# Minibinder mutations against a bacterial glycosyltransferase family 9 protein

The target is a bacterial glycosyltransferase family 9 protein.

Target sequence: MGVIKGKIQRGLGESKNTVHEQIPFFRECFPEVASCQEGTINILLEKPLVILTPDFTSAPLPWHPAFKVVKGGEVFKFVRCSITVEGCKPVKAWIYKAQFSPYHDNPFYIEVIAPPIGFSGEPNCSIEILSHCSEGFVVVDDSERPAATT

Starting binder: MEKLIFFIRVVFDADAGEVLKIVKQYNDGSKEEVPEEDLPKNVTLEEVEKLVDKLIEEALEELKGKGYRLALVYTEYYPEQDVYMFNALYLKR

Modelled complex:
Amino acid sequence: MGVIKGKIQRGLGESKNTVHEQIPFFRECFPEVASCQEGTINILLEKPLVILTPDFTSAPLPWHPAFKVVKGGEVFKFVRCSITVEGCKPVKAWIYKAQFSPYHDNPFYIEVIAPPIGFSGEPNCSIEILSHCSEGFVVVDDSERPAATT
Amino acid sequence: MEKLIFFIRVVFDADAGEVLKIVKQYNDGSKEEVPEEDLPKNVTLEEVEKLVDKLIEEALEELKGKGYRLALVYTEYYPEQDVYMFNALYLKR
Repeated sequence: MGVIKGKIQRGLGESKNTVHEQIPFFRECFPEVASCQEGTINILLEKPLVILTPDFTSAPLPWHPAFKVVKGGEVFKFVRCSITVEGCKPVKAWIYKAQFSPYHDNPFYIEVIAPPIGFSGEPNCSIEILSHCSEGFVVVDDSERPAATT
Repeated sequence: MEKLIFFIRVVFDADAGEVLKIVKQYNDGSKEEVPEEDLPKNVTLEEVEKLVDKLIEEALEELKGKGYRLALVYTEYYPEQDVYMFNALYLKR
């Protein structure tokens, strides 16, 4: 499986607060992410990634009243990966897809949760998908990355 | 830089018969969302599928001759909520 290159983006939202509220639900339904840092690593990929069959899909989770738009809450999808931040060792991580996250309106953007990695700024990184249940995802070649979403 | 569409998403709550989101992403990093008050309500899945087809074809026409192709059309379905996400991705050759 290939390596997808990207650049870490400074988040503009309150992802630390949102992941903090969500982690108790993940601890119950997908405990392998329980020790992740309470926040996302936002990555602009060089090639778009479309996830068709994640490693795990939650039930709708009622983690916050504002996201009870559709019956019972928000659905979360996870894909196991390895992230290598420039200057750091590879770390097992999870691509994190919240059903209504504005980042999911752009397939060049992904959110990753991981244990603390210890980087600063907006370094380059690479992602290697670790899912072996074959391919519920598509990396689309021959594309130019659009400008970062504002 | 010429502002060109590359991604369309339509989110439909089939249980309620309401479109929850229509968003277009552009190559300059901007996006356009249909305001909530303008989103279709009291619509069927068939009507939404036709809307999606129309949006896809309109984007193809806008991209005509500009080196873009329709790279992927895919639909995500959330069965516990009866929610559909319709997606189209356009990429430069």

All interfaces here are computer models, and the effects on binding are predicted from them rather than measured.

## 1. Y78A, Q81W

Making Y78A and Q81W in the starting binder, the first reference, is predicted to be severely damaging. Binder Y78 lies against target V75, K77 and Q99, while loop residue Q81 hydrogen-bonds to target G73 and Q99. The variant has no reliably modelled placement, so lost packing or crowding by tryptophan remain guesses.

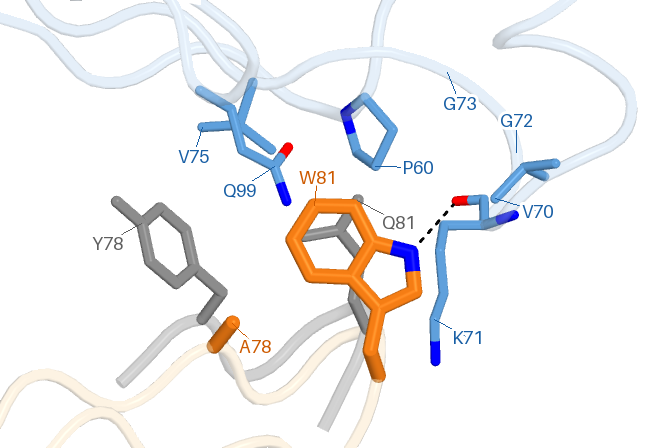
Y78A and Q81W near target P60, V75 and Q99, with old side chains gray, new ones orange and target residues blue. Each close-up shows one of several predicted models, with close polar atoms joined by dashes; the discussion ignores those that don't recur across predictions.

## 2. F7Y, E33K

F7Y with E33K is predicted to be tolerated, leaving the reference unchanged. On the binder's first strand, tyrosine covers target D105 and P107 as phenylalanine does. E33K removes a negative charge near target D105, without evident net benefit.

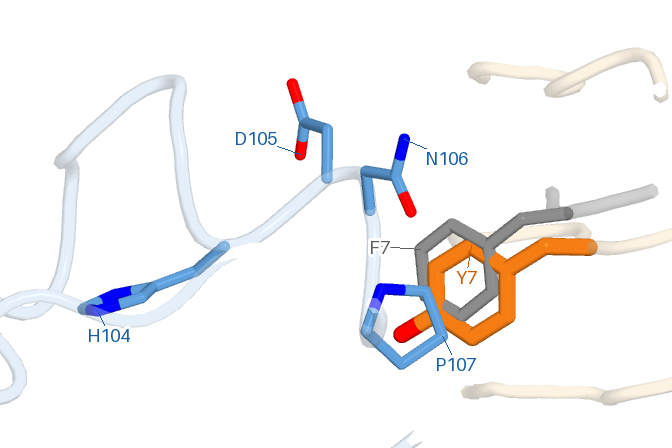
F7Y beside target D105 and P107.

## 3. F7Q, V83A

The prediction for F7Q with V83A is damaging. Glutamine only grazes target D105 and P107, and A83 loses a faint contact with target Q99. Since tyrosine is tolerated, position 7 may need a large aromatic ring.

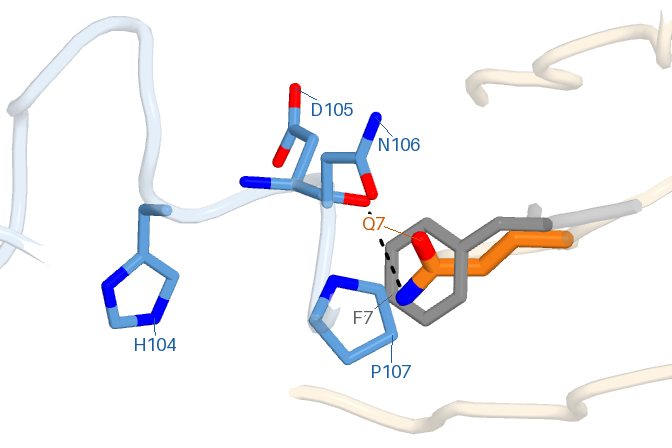
F7Q beside target D105, N106 and P107.

## 4. N27R, K31V

Together, N27R and K31V are predicted to be advantageous, and this variant becomes the reference. Loop residue R27 keeps the backbone hydrogen bond to target A147 and adds a salt bridge to target D142, a hydrogen bond to the E144 backbone and packing against P146. These gains plausibly outweigh the lost salt bridge from binder K31 to target D105.

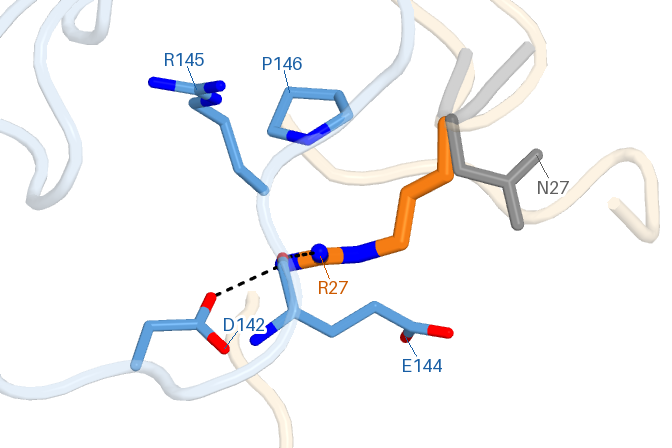
N27R with target D142, E144 and P146.

## 5. M1L, E80D

M1L and E80D are predicted to be tolerated and are not carried forward. The binder's N-terminal leucine sits closer to target E144, P146 and A147, while the shorter D80 keeps target P60 but loses A59. These loop contacts may matter little, or offset each other.

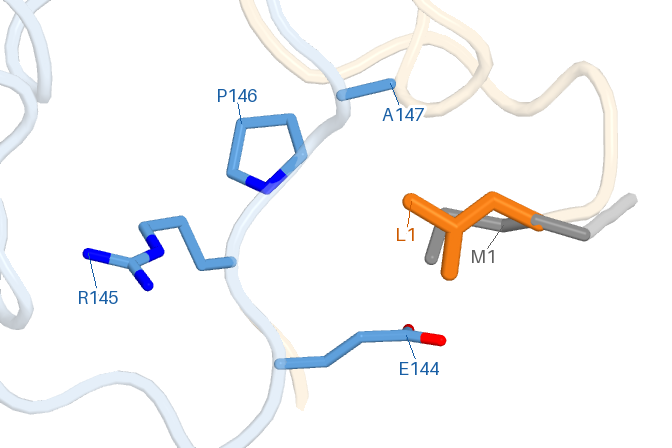
M1L near target E144, P146 and A147.

## 6. F6Y, G29Q, Y74R

Combining F6Y, G29Q and Y74R is predicted to be damaging. Y6 hydrogen-bonds to target N106, Q29 makes only glancing contacts, and R74 trades packing against target V50 for hydrogen bonds to the I51 and L52 backbone. The binder shifts, and its K21 and V23 lose target D105, which may cost more than the new bonds return.

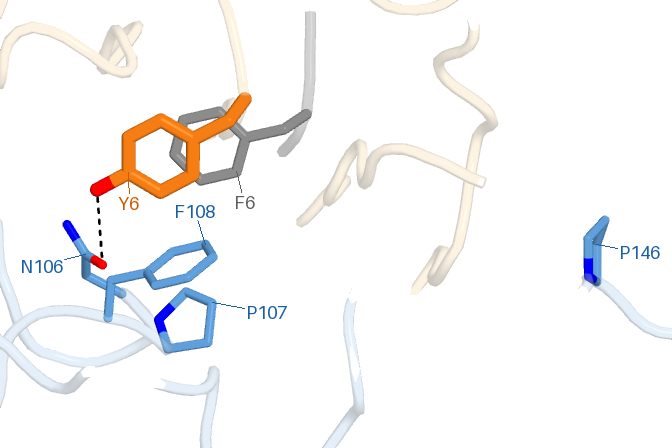
F6Y among target N106, F108 and P146.

## 7. R9K, V31S, Y78F

R9K, V31S and Y78F are jointly predicted to be advantageous and enter the reference. K9 preserves the salt bridge to target D105 and the hydrogen bond to the H104 backbone. S31 has no lasting contact, and F78 stays against target V75 and Q99 while leaving K77. The contacts do not explain the gain.

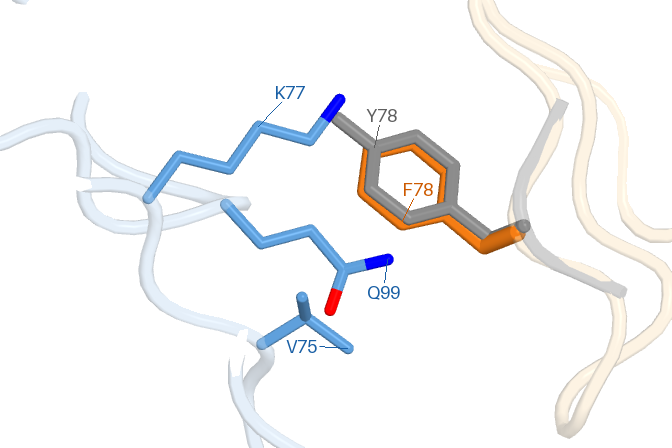
Y78F facing target V75, K77 and Q99.

## 8. F7H, F78Y

Pairing F7H with the reversion F78Y is predicted to be damaging. H7 hydrogen-bonds to the target D105 backbone but leaves P107, and binder K9 loses its bond to target H104. Y78 regains target K77. Either mutation could be responsible.

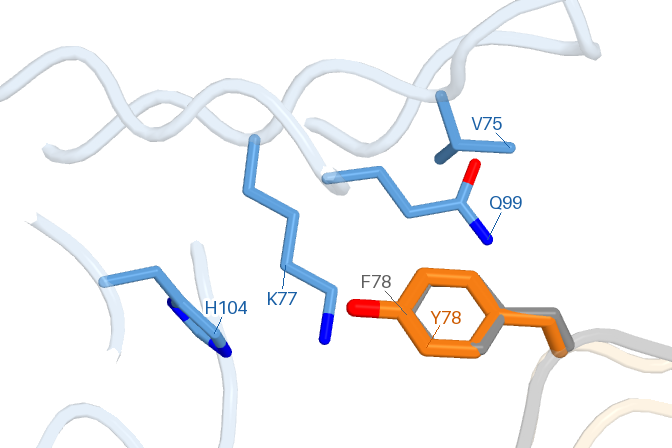
F78Y with target V75, K77, Q99 and H104.

## 9. Q25M, E76K

Q25M with E76K is predicted to be strongly damaging. On the fourth strand, binder E76 forms salt bridges with target K77 and K97; lysine breaks them and brings positive charge to a basic patch, a likely cause of the decline. M25 also lacks glutamine's hydrogen bond to the target D105 backbone.

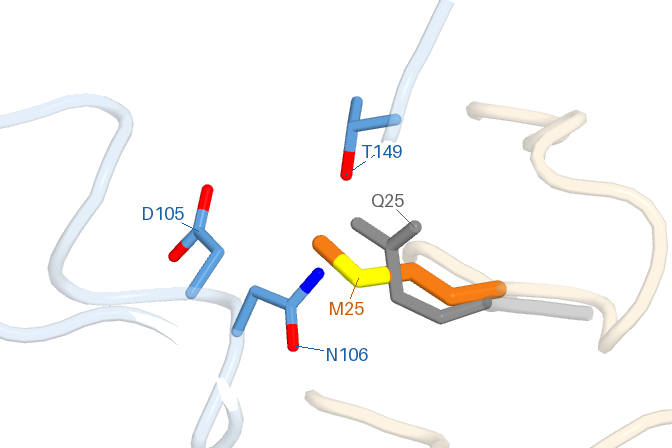
Q25M beside target D105 and N106.

## 10. L72V, L91W

The L72V and L91W variant is predicted to be damaging. The shorter V72 scarcely reaches target V50, while W91 keeps target P48 and F108 and exchanges D142 for V140. Both positions stay hydrophobic, suggesting that side-chain size matters on these strands.

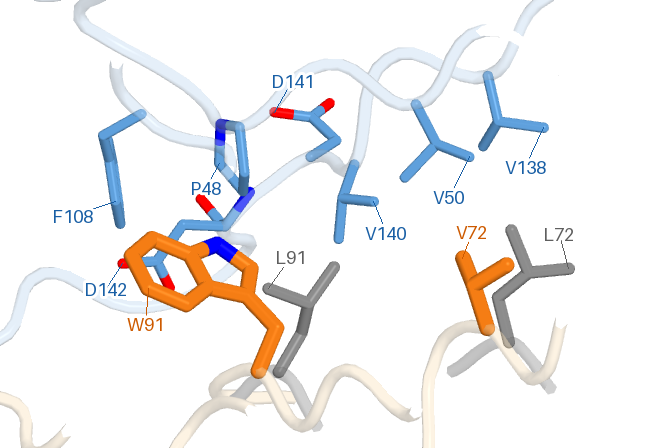
L72V and L91W near target P48, V50, F108 and V140.

## 11. L4N, M85I, Y90F

L4N, M85I and Y90F together are predicted to be severely damaging. Flexible M85 reaches from the fifth strand to target Q99 and F100, whereas branched isoleucine only brushes Q99. Positions 4 and 90 make no consistent target contact, though they could affect the binder's fold.

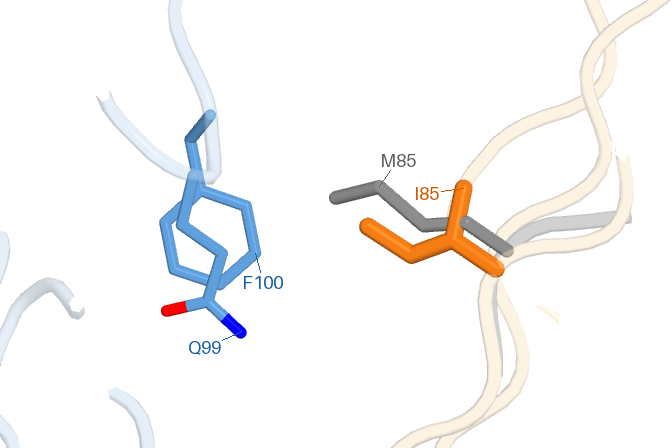
M85I next to target Q99 and F100.

## 12. F6W, L20I, E36G

Introducing F6W, L20I and E36G is predicted to be damaging. W6 adds target P107 to its packing, while I20 and G36 have no stable contacts. Elsewhere, binder V23 loses target D105 and binder L89 loses target P48, so the larger ring may disturb the surrounding fit.

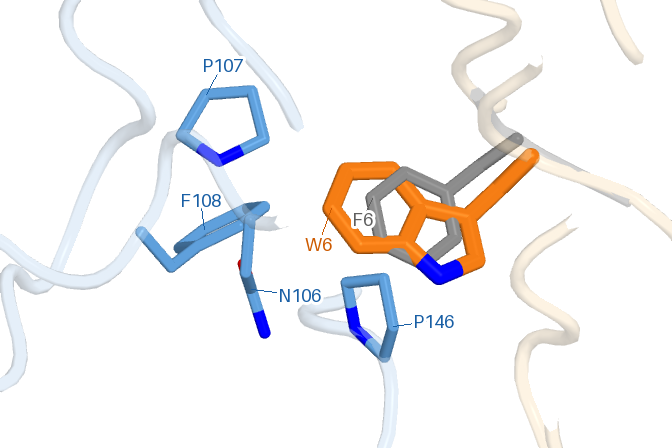
F6W among target N106, P107, F108 and P146.

## 13. F7H, V23Q, R27G

F7H, V23Q and R27G are predicted to be damaging in combination. G27 loses all of arginine's links to target D142, E144 and A147. H7 again leaves target P107, Q23 hardly meets target D105, and the binder moves. Losing the loop anchor plausibly contributes.

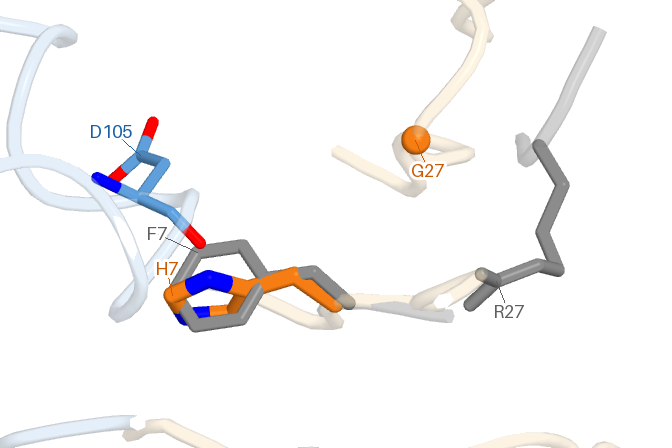
R27G and F7H with target D105, the old binder overlaid on the new pose.

## 14. V23K, D28V

For V23K with D28V, the predicted effect is damaging. K23 gains a salt bridge to target D105, and V28 settles against target N106 and Y109. However, the binder repositions and its F6 leaves target N106 and F108, so the local gains seem to come at the expense of existing packing.

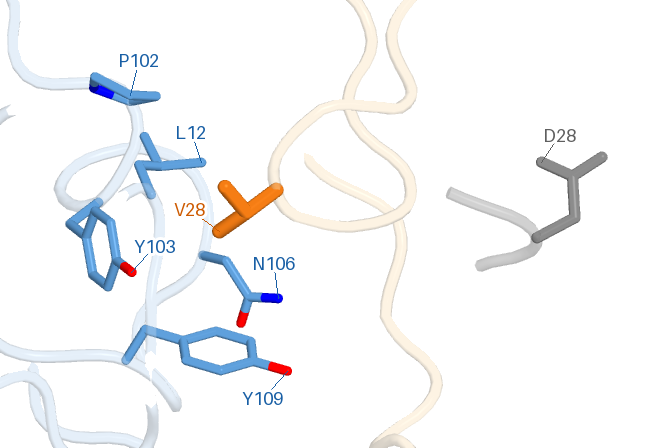
D28V near target N106 and Y109, the old binder overlaid on the new pose.

## 15. K9D, F78Y

K9D plus F78Y is predicted to be highly damaging. D9 replaces the salt bridge to target D105 with a like charge, and binder Q25 loses its hydrogen bond there. Y78 again touches target K77. Variant 8 shares F78Y and suffers less, which points to repulsion at position 9.

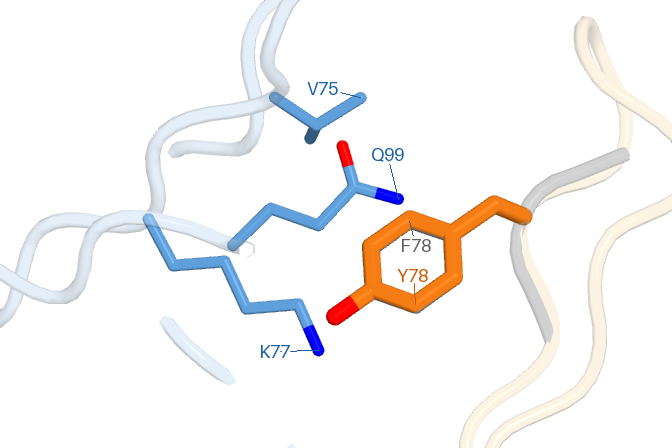
F78Y facing target V75, K77 and Q99.

## 16. L20R, V23L, F78V

The combination of L20R, V23L and F78V is predicted to be severely damaging. R20 finds no steady partner and L23 stays against target D105, but V78 only skims target V75 and Q99. Loss of the ring is a plausible cause, consistent with variant 1, although neither variant isolates it.

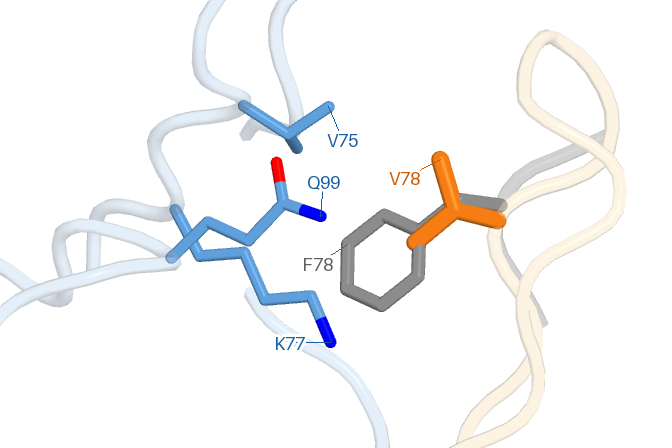
F78V opposite target V75, K77 and Q99.

## 17. L20H, D28N

L20H and D28N are predicted to be tolerated, and the reference stands. Position 20 has no persistent target contact before or after, and position 28 still just brushes target A147.

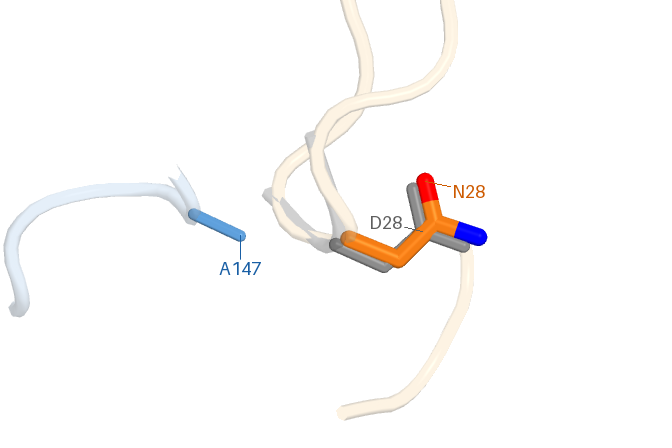
D28N near target A147.

## 18. F6Y, Q25R

F6Y with Q25R is predicted to be advantageous, and both are kept. On the second strand, R25 exchanges a hydrogen bond to the target D105 backbone for a salt bridge, and also lies against target P102. Y6 retains target N106 and P146 but loses F108. The new charge pair is the likelier source of the gain, though neither mutation is tested alone.

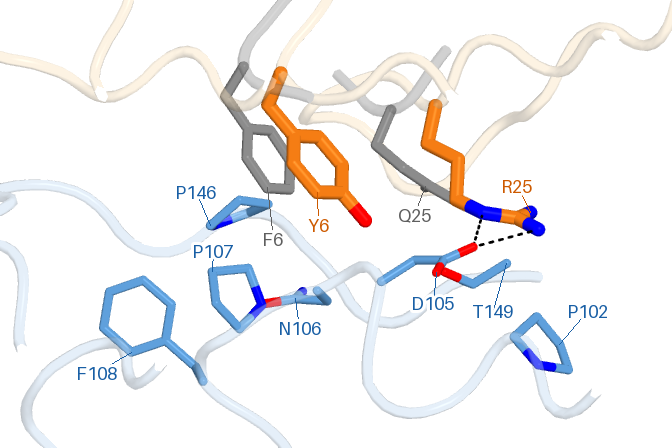
F6Y and Q25R with target P102, D105, N106 and P146.

## What the target favors

Variant 18 is the best design, with predicted binding far better than the start. It carries F6Y, R9K, Q25R, N27R, K31S and Y78F.

Final binder: MEKLIYFIKVVFDADAGEVLKIVKRYRDGSSEEVPEEDLPKNVTLEEVEKLVDKLIEEALEELKGKGYRLALVYTEYFPEQDVYMFNALYLKR

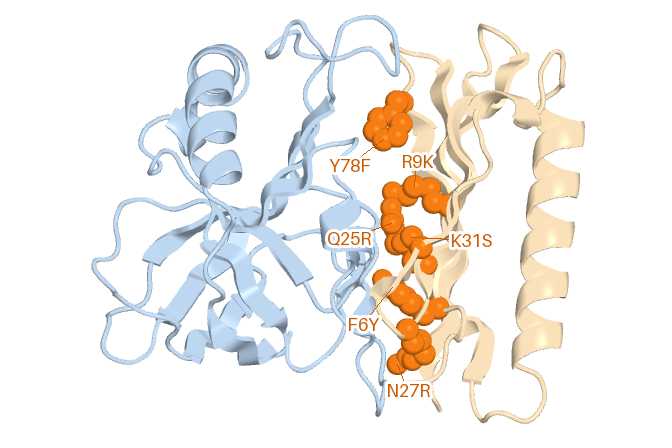
The final complex, with the target pale blue, the binder pale orange and side chains that differ from the start as orange spheres.

Every variant combines mutations, so preferences at single positions are inferred. The predictions favor complementary charges: basic side chains at binder positions 9 and 25 for target D105, arginine at 27 for target D142 and the adjoining backbone, and glutamate at 76 for target K77 and K97.

For packing, they favor phenylalanine or tyrosine at binder 6 beside target N106 and P146 and at 7 over target D105, and phenylalanine at 78 against target V75 and Q99. Binder M85 suits target Q99 and F100, binder L72 and Y74 cover target V50, and binder L91 sits by target V140.

The predictions disfavor variants that reverse the charge at binder 9 or 76, remove the large ring at 7 or 78, or resize the leucines at 72 and 91. They also disfavor new contacts that come with a shift of the whole binder.